The site on this RuvC-like resolvase from Bclasvirinae poses a mixed chemical problem. An exposed strand edge lies beside nonpolar side chains, with acidic and polar loops on either flank, so a binder has to cover greasy surface while replacing the hydrogen bonds of any water it displaces. All structures and outcomes here are computed; none comes from an experiment.

Target sequence: MPLVLGIDTSLTATGLCQVAFQGLDNSGAPVGLVMRTATVSAPPPAKNGDRSKRAMARRVNRLLEQIGEALDDHRPDLIAMEALAYAAKGEGVWVLPWIWGRVIELCEERDIPLIVVGTSQLKKYVVGKGAGPGTDKDSVMLAVAKRWPQAEVSNNNEADATAVASIGCRYLGYPIEQLPKDHLTIMAKIDS

Starting minibinder, 63 residues: MKITASPPEKYRKDMIEFLKDFQKEFGDRFKFEEKKTYAVINIDDELVDLFYELFFDYMDRVA

The predicted pose of the binder on its target:
């Protein structure tokens, strides 16, 4: 059975969704689907703790070790990631792009195929449009929770990971849900 | 470890039969709870690969 891991990178709350699947039968009913969502993090320093750049690097390494262990325990046939959104300028602005790049490095080291889905594309896939009213994080999470209640998502990052994992399953040719045609136009634009 | 298994509707009886048989074999190491559209499974980490192999083989034969 194919295995997809969806990842929504975050220092404090990286969302993961693992999907083991067989796709849909001829009537559009799923044959077999096993899902697991998780949130992984590297704890922040104590109030008076070490906030140096090197301490941040050690914190990021602990996060990446957890992700690497997940890949080694159940090696996916595909990793699906949400693209970076543009971040505001400020302290620590370098961290999320670095984590994101480190995950790509983990995939390359393990020879695991990777796709990247744009933020607007993920929204269009889930809710039918990429911007405007009804595309905020809470609206997307609600739509994910309704569509895949078995994911039992506990936060927005797990919801985004679940959505991108579903896109990954469809990218492999074994969709886990039926969607209207206008949700599916993003499949032609996936960056691999 | 907590995982969920679907589908509950068209293949629900077949899936539940499998889950019951798996639970009978492994006792306290495998437990499940039925929800409206899926089952919630608590399984020892060491059994996960065996569960995937047997579950998907079973569901493939049923479908």
């Amino acid at each position: 059975m194919p295995l997809v891991l969806g990842i929504d990178t975050s220092l404090t709350a990286t969302g993961l969704c693992q999907v083991a699947f067989q796709g849909l039968d001829n009537s559009g009913a799923p044959v077999g689907l096993v899902m697991r969502t998780a949130t992984v993090s590297a704890p922040p320093p104590a109030k008076n703790g070490d906030r140096s750049k090197r301490a941040m690097a050690r914190r990021v390494n602990r996060l990446l070790e957890q992700i690497g262990e997940a890949l080694d325990d159940h090696r996916p046939d595909l990793i699906a990631m949400e693209a970076l959104a543009y971040a505001a300028k400020g302290e620590g602005v370098w961290v999320l792009p670095w984590i994101w790049g480190r995950v790509i490095e983990l995939c390359e080291e393990r020879d695991i195929p990777l796709i990247v889905v744009g933020t607007s594309q993920l929204k269009k896939y889930v809710v039918g449009k990429g911007a405007g009213p009804g595309t905020d994080k809470d609206s997307v999470m609600l739509a994910v929770a309704k569509r895949w209640p078995q994911a039992e998502v506990s936060n927005n990052n797990e919801a985004d990971a679940t959505a991108v994992a579903s896109i990954g399953c469809r990218y492999l040719g074994y969709p886990i849900e039926q969607l209207p045609k206008d949700h599916l136009t993003i499949m032609a634009k996936i960056d691999s | 470890m907590k995982i969920t298994a679907s589908p509950p509707e068209k293949y629900r009886k077949d899936m539940i039969e499998f889950l019951k048989d798996f639970q009978k074999e492994f006792g306290d190491r495998f437990k499940f709870e039925e929800k409206k559209t899926y089952a919630v499974i608590n399984i020892d980490d060491e059994l996960v690969d065996l569960f995937y192999e047997l579950f998907f083989d079973y569901m493939d034969r049923v479908a």

At the outset, the binder's first strand pairs with target L33 and M35. Its first helix meets the loop around target D25, its second helix lies across target V34 and neighbours, and a loop reaches target P149, Q150 and E152. Each variant is made from the best design so far, the parent sequence, and compared with it. Edits carry forward only where stated.

## Variant 1: P8G

Binder P8 sits in a loop and has no steady contact with the target. With glycine there, the modelled interface improves, and P8G joins the parent sequence. G8 only grazes target P30, so the gain probably comes from backbone freedom: without the proline ring, the loop may settle more easily against the target.

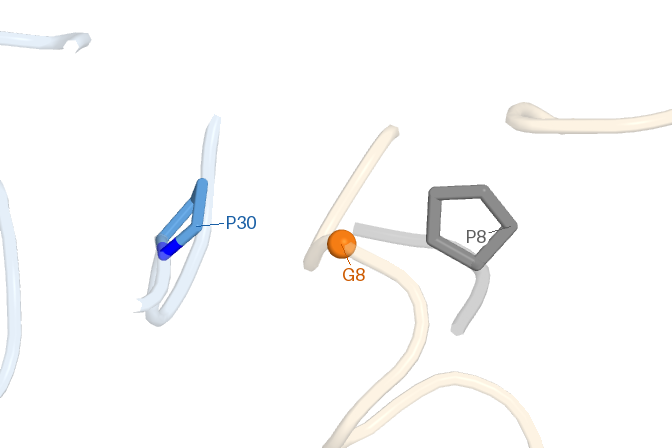
P8G near target P30, with the old binder laid onto the new pose, the old side chain gray, the new residue orange and the target blue. Throughout, dashed lines are the polar contacts of just the one model drawn; the text counts only contacts that most of the models share.

## Variant 2: V48Q and F51L

Both edits fall in the binder's second helix, where V48 rests on target H74 and F51 brushes target V34. Together they are predicted to diminish binding. Q48 hydrogen-bonds to target Q18 and H74, while L51 makes no lasting contact. The new bonds may not repay the cost of desolvating an amide, or the smaller leucine may loosen the packing; the two effects cannot be separated.

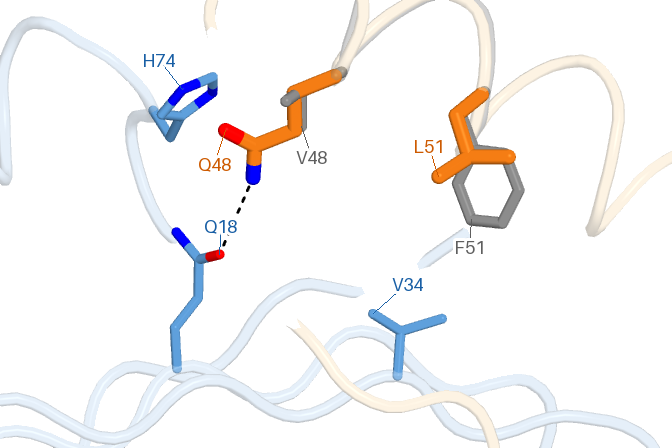
V48Q and F51L with target Q18, V34 and H74.

## Variant 3: K10T

Threonine replaces K10, which forms a salt bridge from the binder's first helix to target D25. The modelled interface deteriorates. T10 scarcely reaches D25, and binder Y11 loses its packing against target P30. A short, neutral side chain seems a poor substitute for lysine's reach and charge.

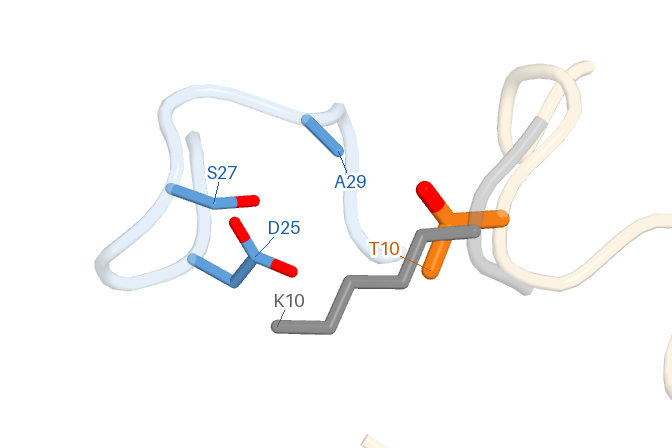
K10T with target D25, S27 and A29.

## Variant 4: K2E

This edit reverses the charge of K2, in the binder's first strand, whose salt-bridge partner is target E152. Predicted binding diminishes sharply. E2 puts one carboxylate close to another, and trading attraction for repulsion probably explains the size of the loss.

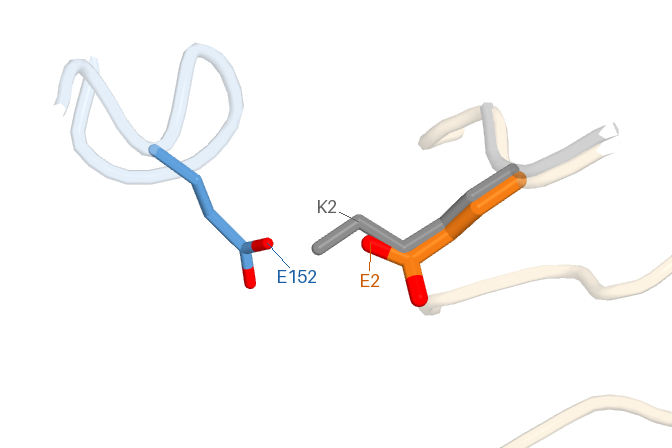
K2E beside target E152.

## Variant 5: I3W and Y38W

Tryptophan replaces both binder I3, which lies against target V34 and R36, and binder Y38, a loop residue that covers target P149, Q150 and E152 and hydrogen-bonds to the last. The modelled interface deteriorates greatly. Both tryptophans keep those contacts, and binder K2 even gains hydrogen bonds to the backbone of target T37 and E152. The contacts do not explain the loss, though strain from the added bulk is possible.

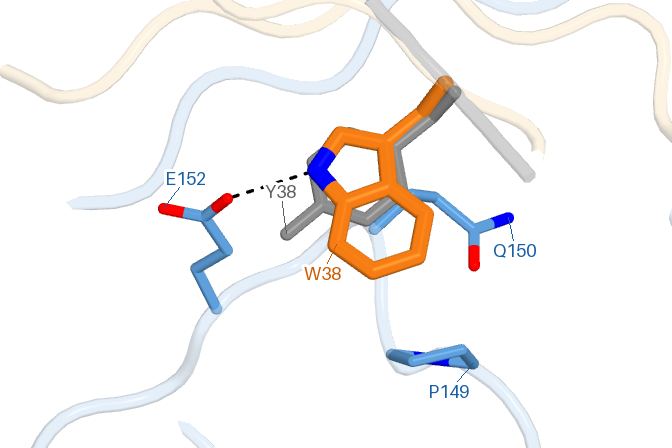
Y38W, one edit of the pair, with target P149, Q150 and E152.

## Variant 6: I3V

Here binder I3, the strand residue against target V34 and R36, is trimmed by one carbon. The modelled interface is essentially unchanged, and the parent sequence keeps isoleucine. Valine touches the same partners, which suggests that either β-branched side chain suits this position.

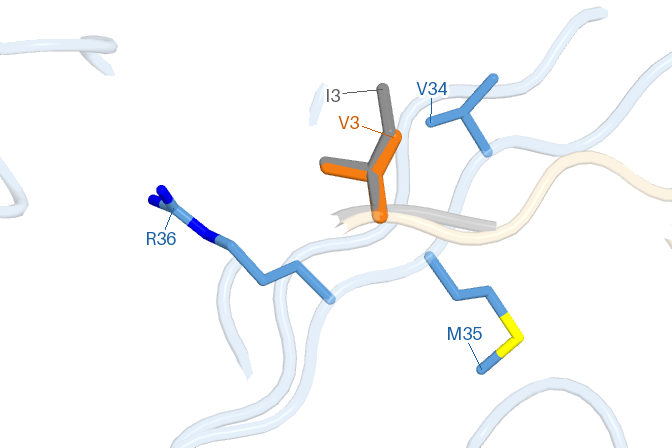
I3V with target V34, M35 and R36.

## Variant 7: K10D

Binder K10, the partner of target D25, now becomes aspartate. This is predicted to diminish binding. D10 has no stable target contact, and packing is lost elsewhere, including that of binder Y11 on target P30. Since threonine and aspartate both fall short, the missing salt bridge is the likely common cause.

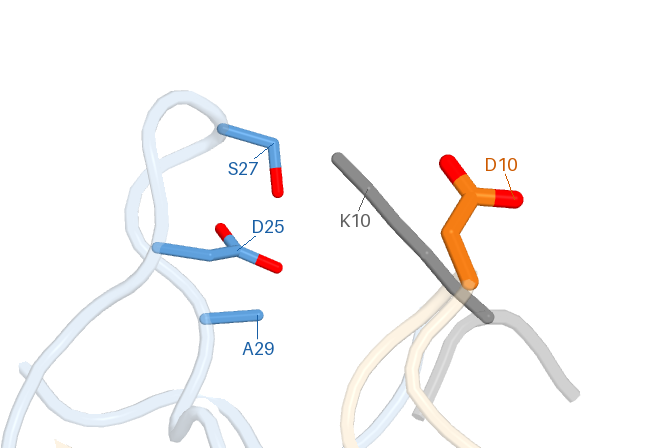
K10D with target D25, S27 and A29.

## Variant 8: G8K

Lysine goes into the binder loop at G8, which lightly touches target P30. The modelled interface deteriorates. K8 forms a salt bridge with target D25 and hydrogen bonds to the backbone of P30 and V31, but binder K10 and Y11 both lose their hold on D25. The new lysine appears to compete for a partner that is already well served, and it also gives up glycine's flexibility.

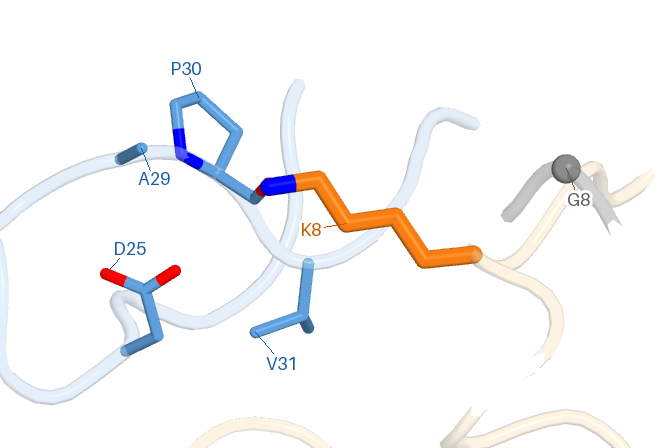
G8K with target D25, A29, P30 and V31.

## Variant 9: F56Y

This edit adds a hydroxyl to F56, whose ring projects from the binder's second helix among target M1, A20, F21, Q22, G32 and V34. Predicted binding diminishes. Y56 retains only M1 and Q22 as partners. The largely nonpolar patch probably offers the hydroxyl neither room nor a good hydrogen bond, displacing the ring.

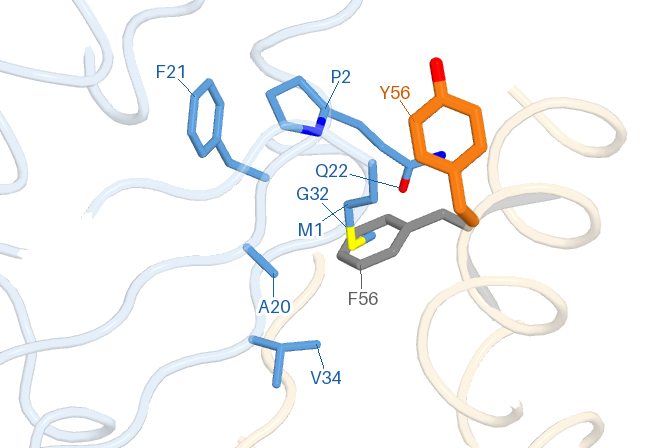
F56Y with target M1, A20, F21, Q22, G32 and V34.

## Variant 10: Y38W

Binder Y38, lying over target P149, Q150 and E152, changes to tryptophan on its own. The modelled interface deteriorates. W38 still hydrogen-bonds to E152 but no longer packs against it, so the larger ring may fit less snugly. The loss is smaller than in variant 5, suggesting that I3W adds a cost there.

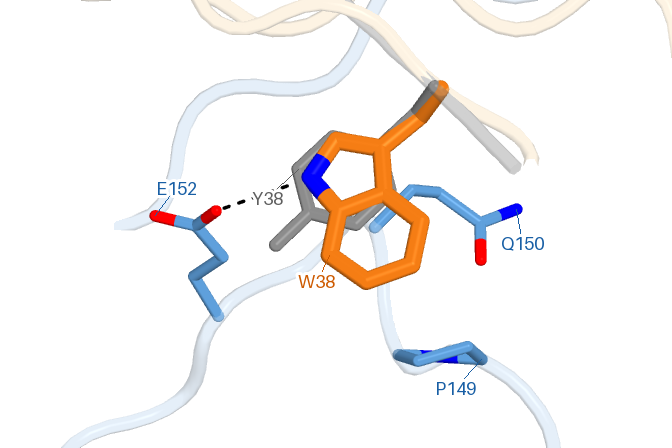
Y38W with target P149, Q150 and E152.

## Variant 11: S6Y and Y38N

Binder S6, which pairs with the backbone of target L33 and hydrogen-bonds to Q150, becomes tyrosine, while binder Y38, over target P149, Q150 and E152, becomes asparagine. The pair is predicted to diminish binding severely. The binder can no longer be placed reliably, so new contacts cannot be read. Crowding at position 6 and loss of the ring at 38 are both plausible causes.

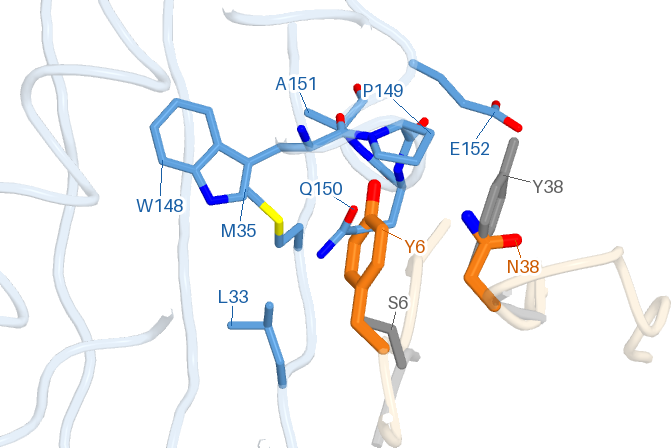
S6Y and Y38N laid onto the parent sequence's pose, near target L33, M35, P149, Q150 and E152.

## Variant 12: Y52M and D60E

In the binder's second helix, Y52 touches target M1 and V34 and hydrogen-bonds to Q18, while D60 just reaches target Q22. With methionine and glutamate in their places, the modelled interface improves, and both edits carry forward. M52 nestles against target A20 and V34, binder F56 adds target L33, and E60 remains marginal. A flexible nonpolar chain may fit this patch better than tyrosine, although neither edit is tested alone.

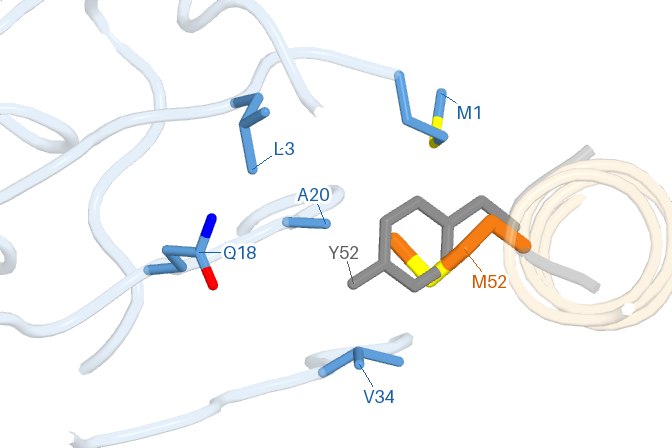
Y52M with target M1, L3, Q18, A20 and V34.

## Variant 13: M1K

The binder's own M1, which leans on target R36, becomes lysine. The edit is predicted to diminish binding. K1 keeps that contact and adds a salt bridge to target D73, so the contacts offer no clear explanation. Placing a positive charge beside arginine may cost more than the bridge returns.

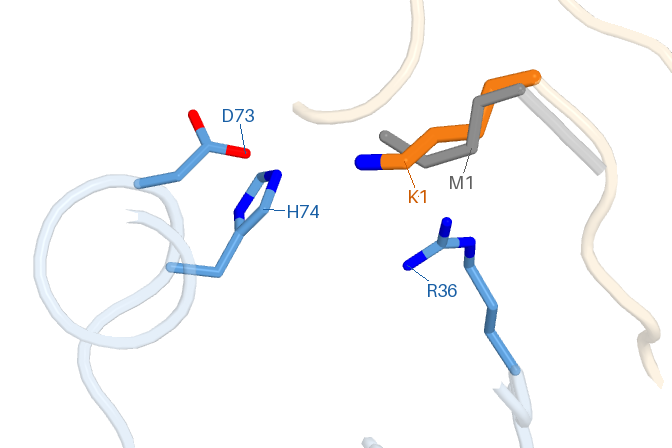
M1K with target R36, D73 and H74.

## Variant 14: T4V

A methyl replaces the hydroxyl of binder T4, a strand residue that pairs with target M35 and makes further hydrogen bonds to the backbone of M35 and Q150. The modelled interface deteriorates sharply. V4 preserves the strand pairing and the packing against Q150, but loses those further bonds. Because the two side chains are so alike in shape, the hydroxyl is very likely what matters.

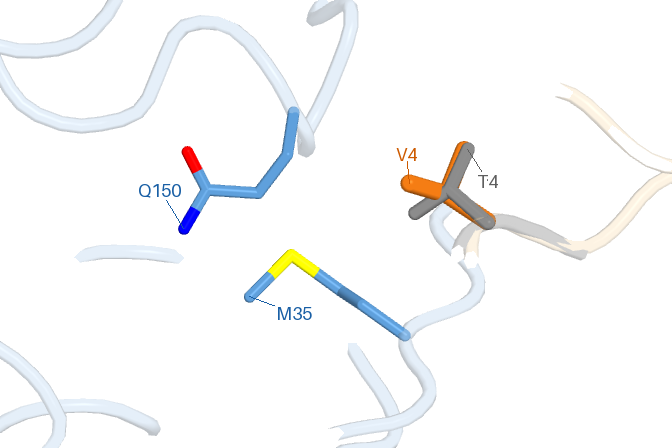
T4V with target M35 and Q150.

## Variant 15: P7S

Serine replaces binder P7, a loop residue in glancing contact with target P30 and V31. This is predicted to boost binding, and P7S enters the parent sequence. S7 touches the same residues just as lightly, while binder K10 gains a hydrogen bond to target S27. As at position 8, removing a proline may let neighbouring residues sit better.

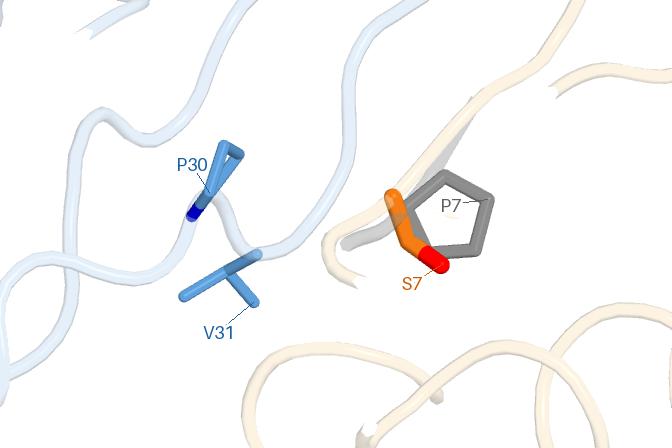
P7S with target P30 and V31.

## Variant 16: V40I

V40, in the binder's third strand and barely within reach of target E152, grows by one carbon. Predicted binding holds about level, so valine stays. I40 does pack against E152, but a little extra hydrocarbon beside a charged residue is probably worth little.

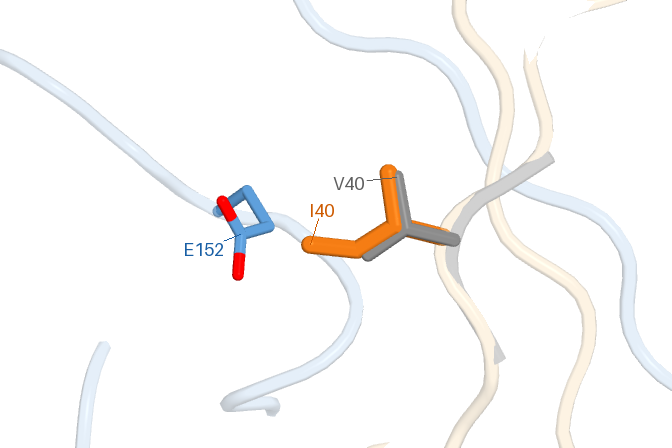
V40I beside target E152.

## Variant 17: F56V

Valine replaces binder F56, which now contacts target M1, A20 to Q22, and G32 to V34. The modelled interface deteriorates. V56 reaches only M1 and Q22, and a new hydrogen bond from binder E60 to target Q22 does not make up the difference. Taken with F56Y, this suggests that the patch needs a side chain both large and nonpolar.

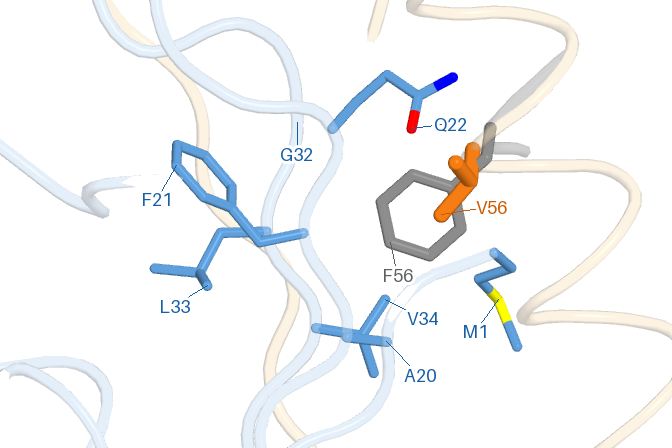
F56V with target M1, A20, F21, Q22, G32, L33 and V34.

## Variant 18: V48I and F55Y

Two residues of the binder's second helix are enlarged: V48, which now only skims target H74, and F55, which lies on target G32 and V34. The modelled interface stays much the same, and neither edit is kept. I48 and Y55 reproduce the old contacts, though binder M52 loses target A20. Position 55 seems to accommodate a hydroxyl more readily than 56, at least alongside V48I.

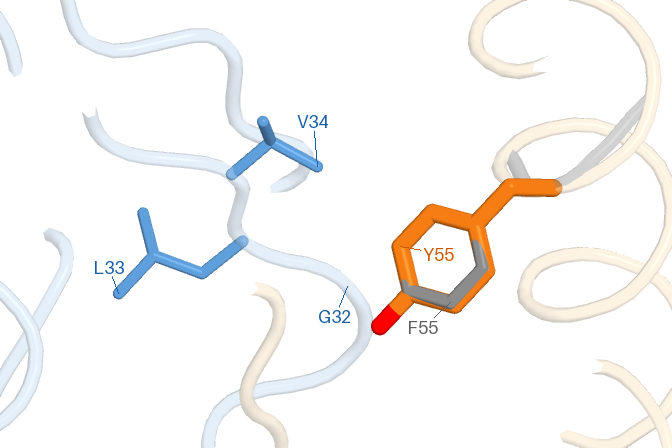
F55Y with target G32, L33 and V34.

## What the target wants

The best design is variant 15, which carries P7S, P8G, Y52M and D60E. Its interface is predicted with confidence and is greatly improved over the starting model, with binder G8 now making a backbone hydrogen bond to target P30.

Final sequence: MKITASSGEKYRKDMIEFLKDFQKEFGDRFKFEEKKTYAVINIDDELVDLFMELFFDYMERVA

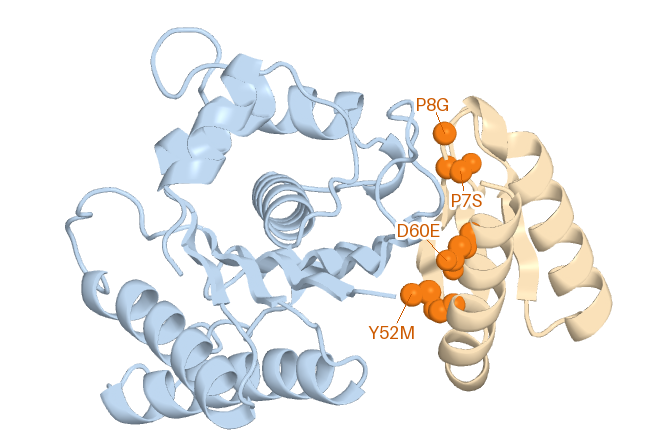
The final complex, with the target pale blue, the binder pale orange and side chains that differ from the start as orange spheres.

The predictions favor a binder strand paired with target L33 and M35 through positions 6 and 4, with threonine at 4 to hydrogen-bond to the target backbone and isoleucine or valine at 3. On the flanks they favor lysines at binder positions 2 and 10, facing target E152 and D25, tyrosine at 38 over target P149 and Q150, and small, flexible residues at 7 and 8. Over the nonpolar patch around target A20 and V34, they favor phenylalanine at binder position 56, supported by an aromatic ring at 55 and probably methionine at 52.

They disfavor acids at binder positions 2 and 10, lysine at 1 or 8, tryptophan at 38 and probably at 3, loss of the hydroxyl at 4, and a smaller or more polar residue at 56. An added salt bridge or hydrogen bond is no guarantee of better predicted binding, especially when it takes a partner from an existing contact.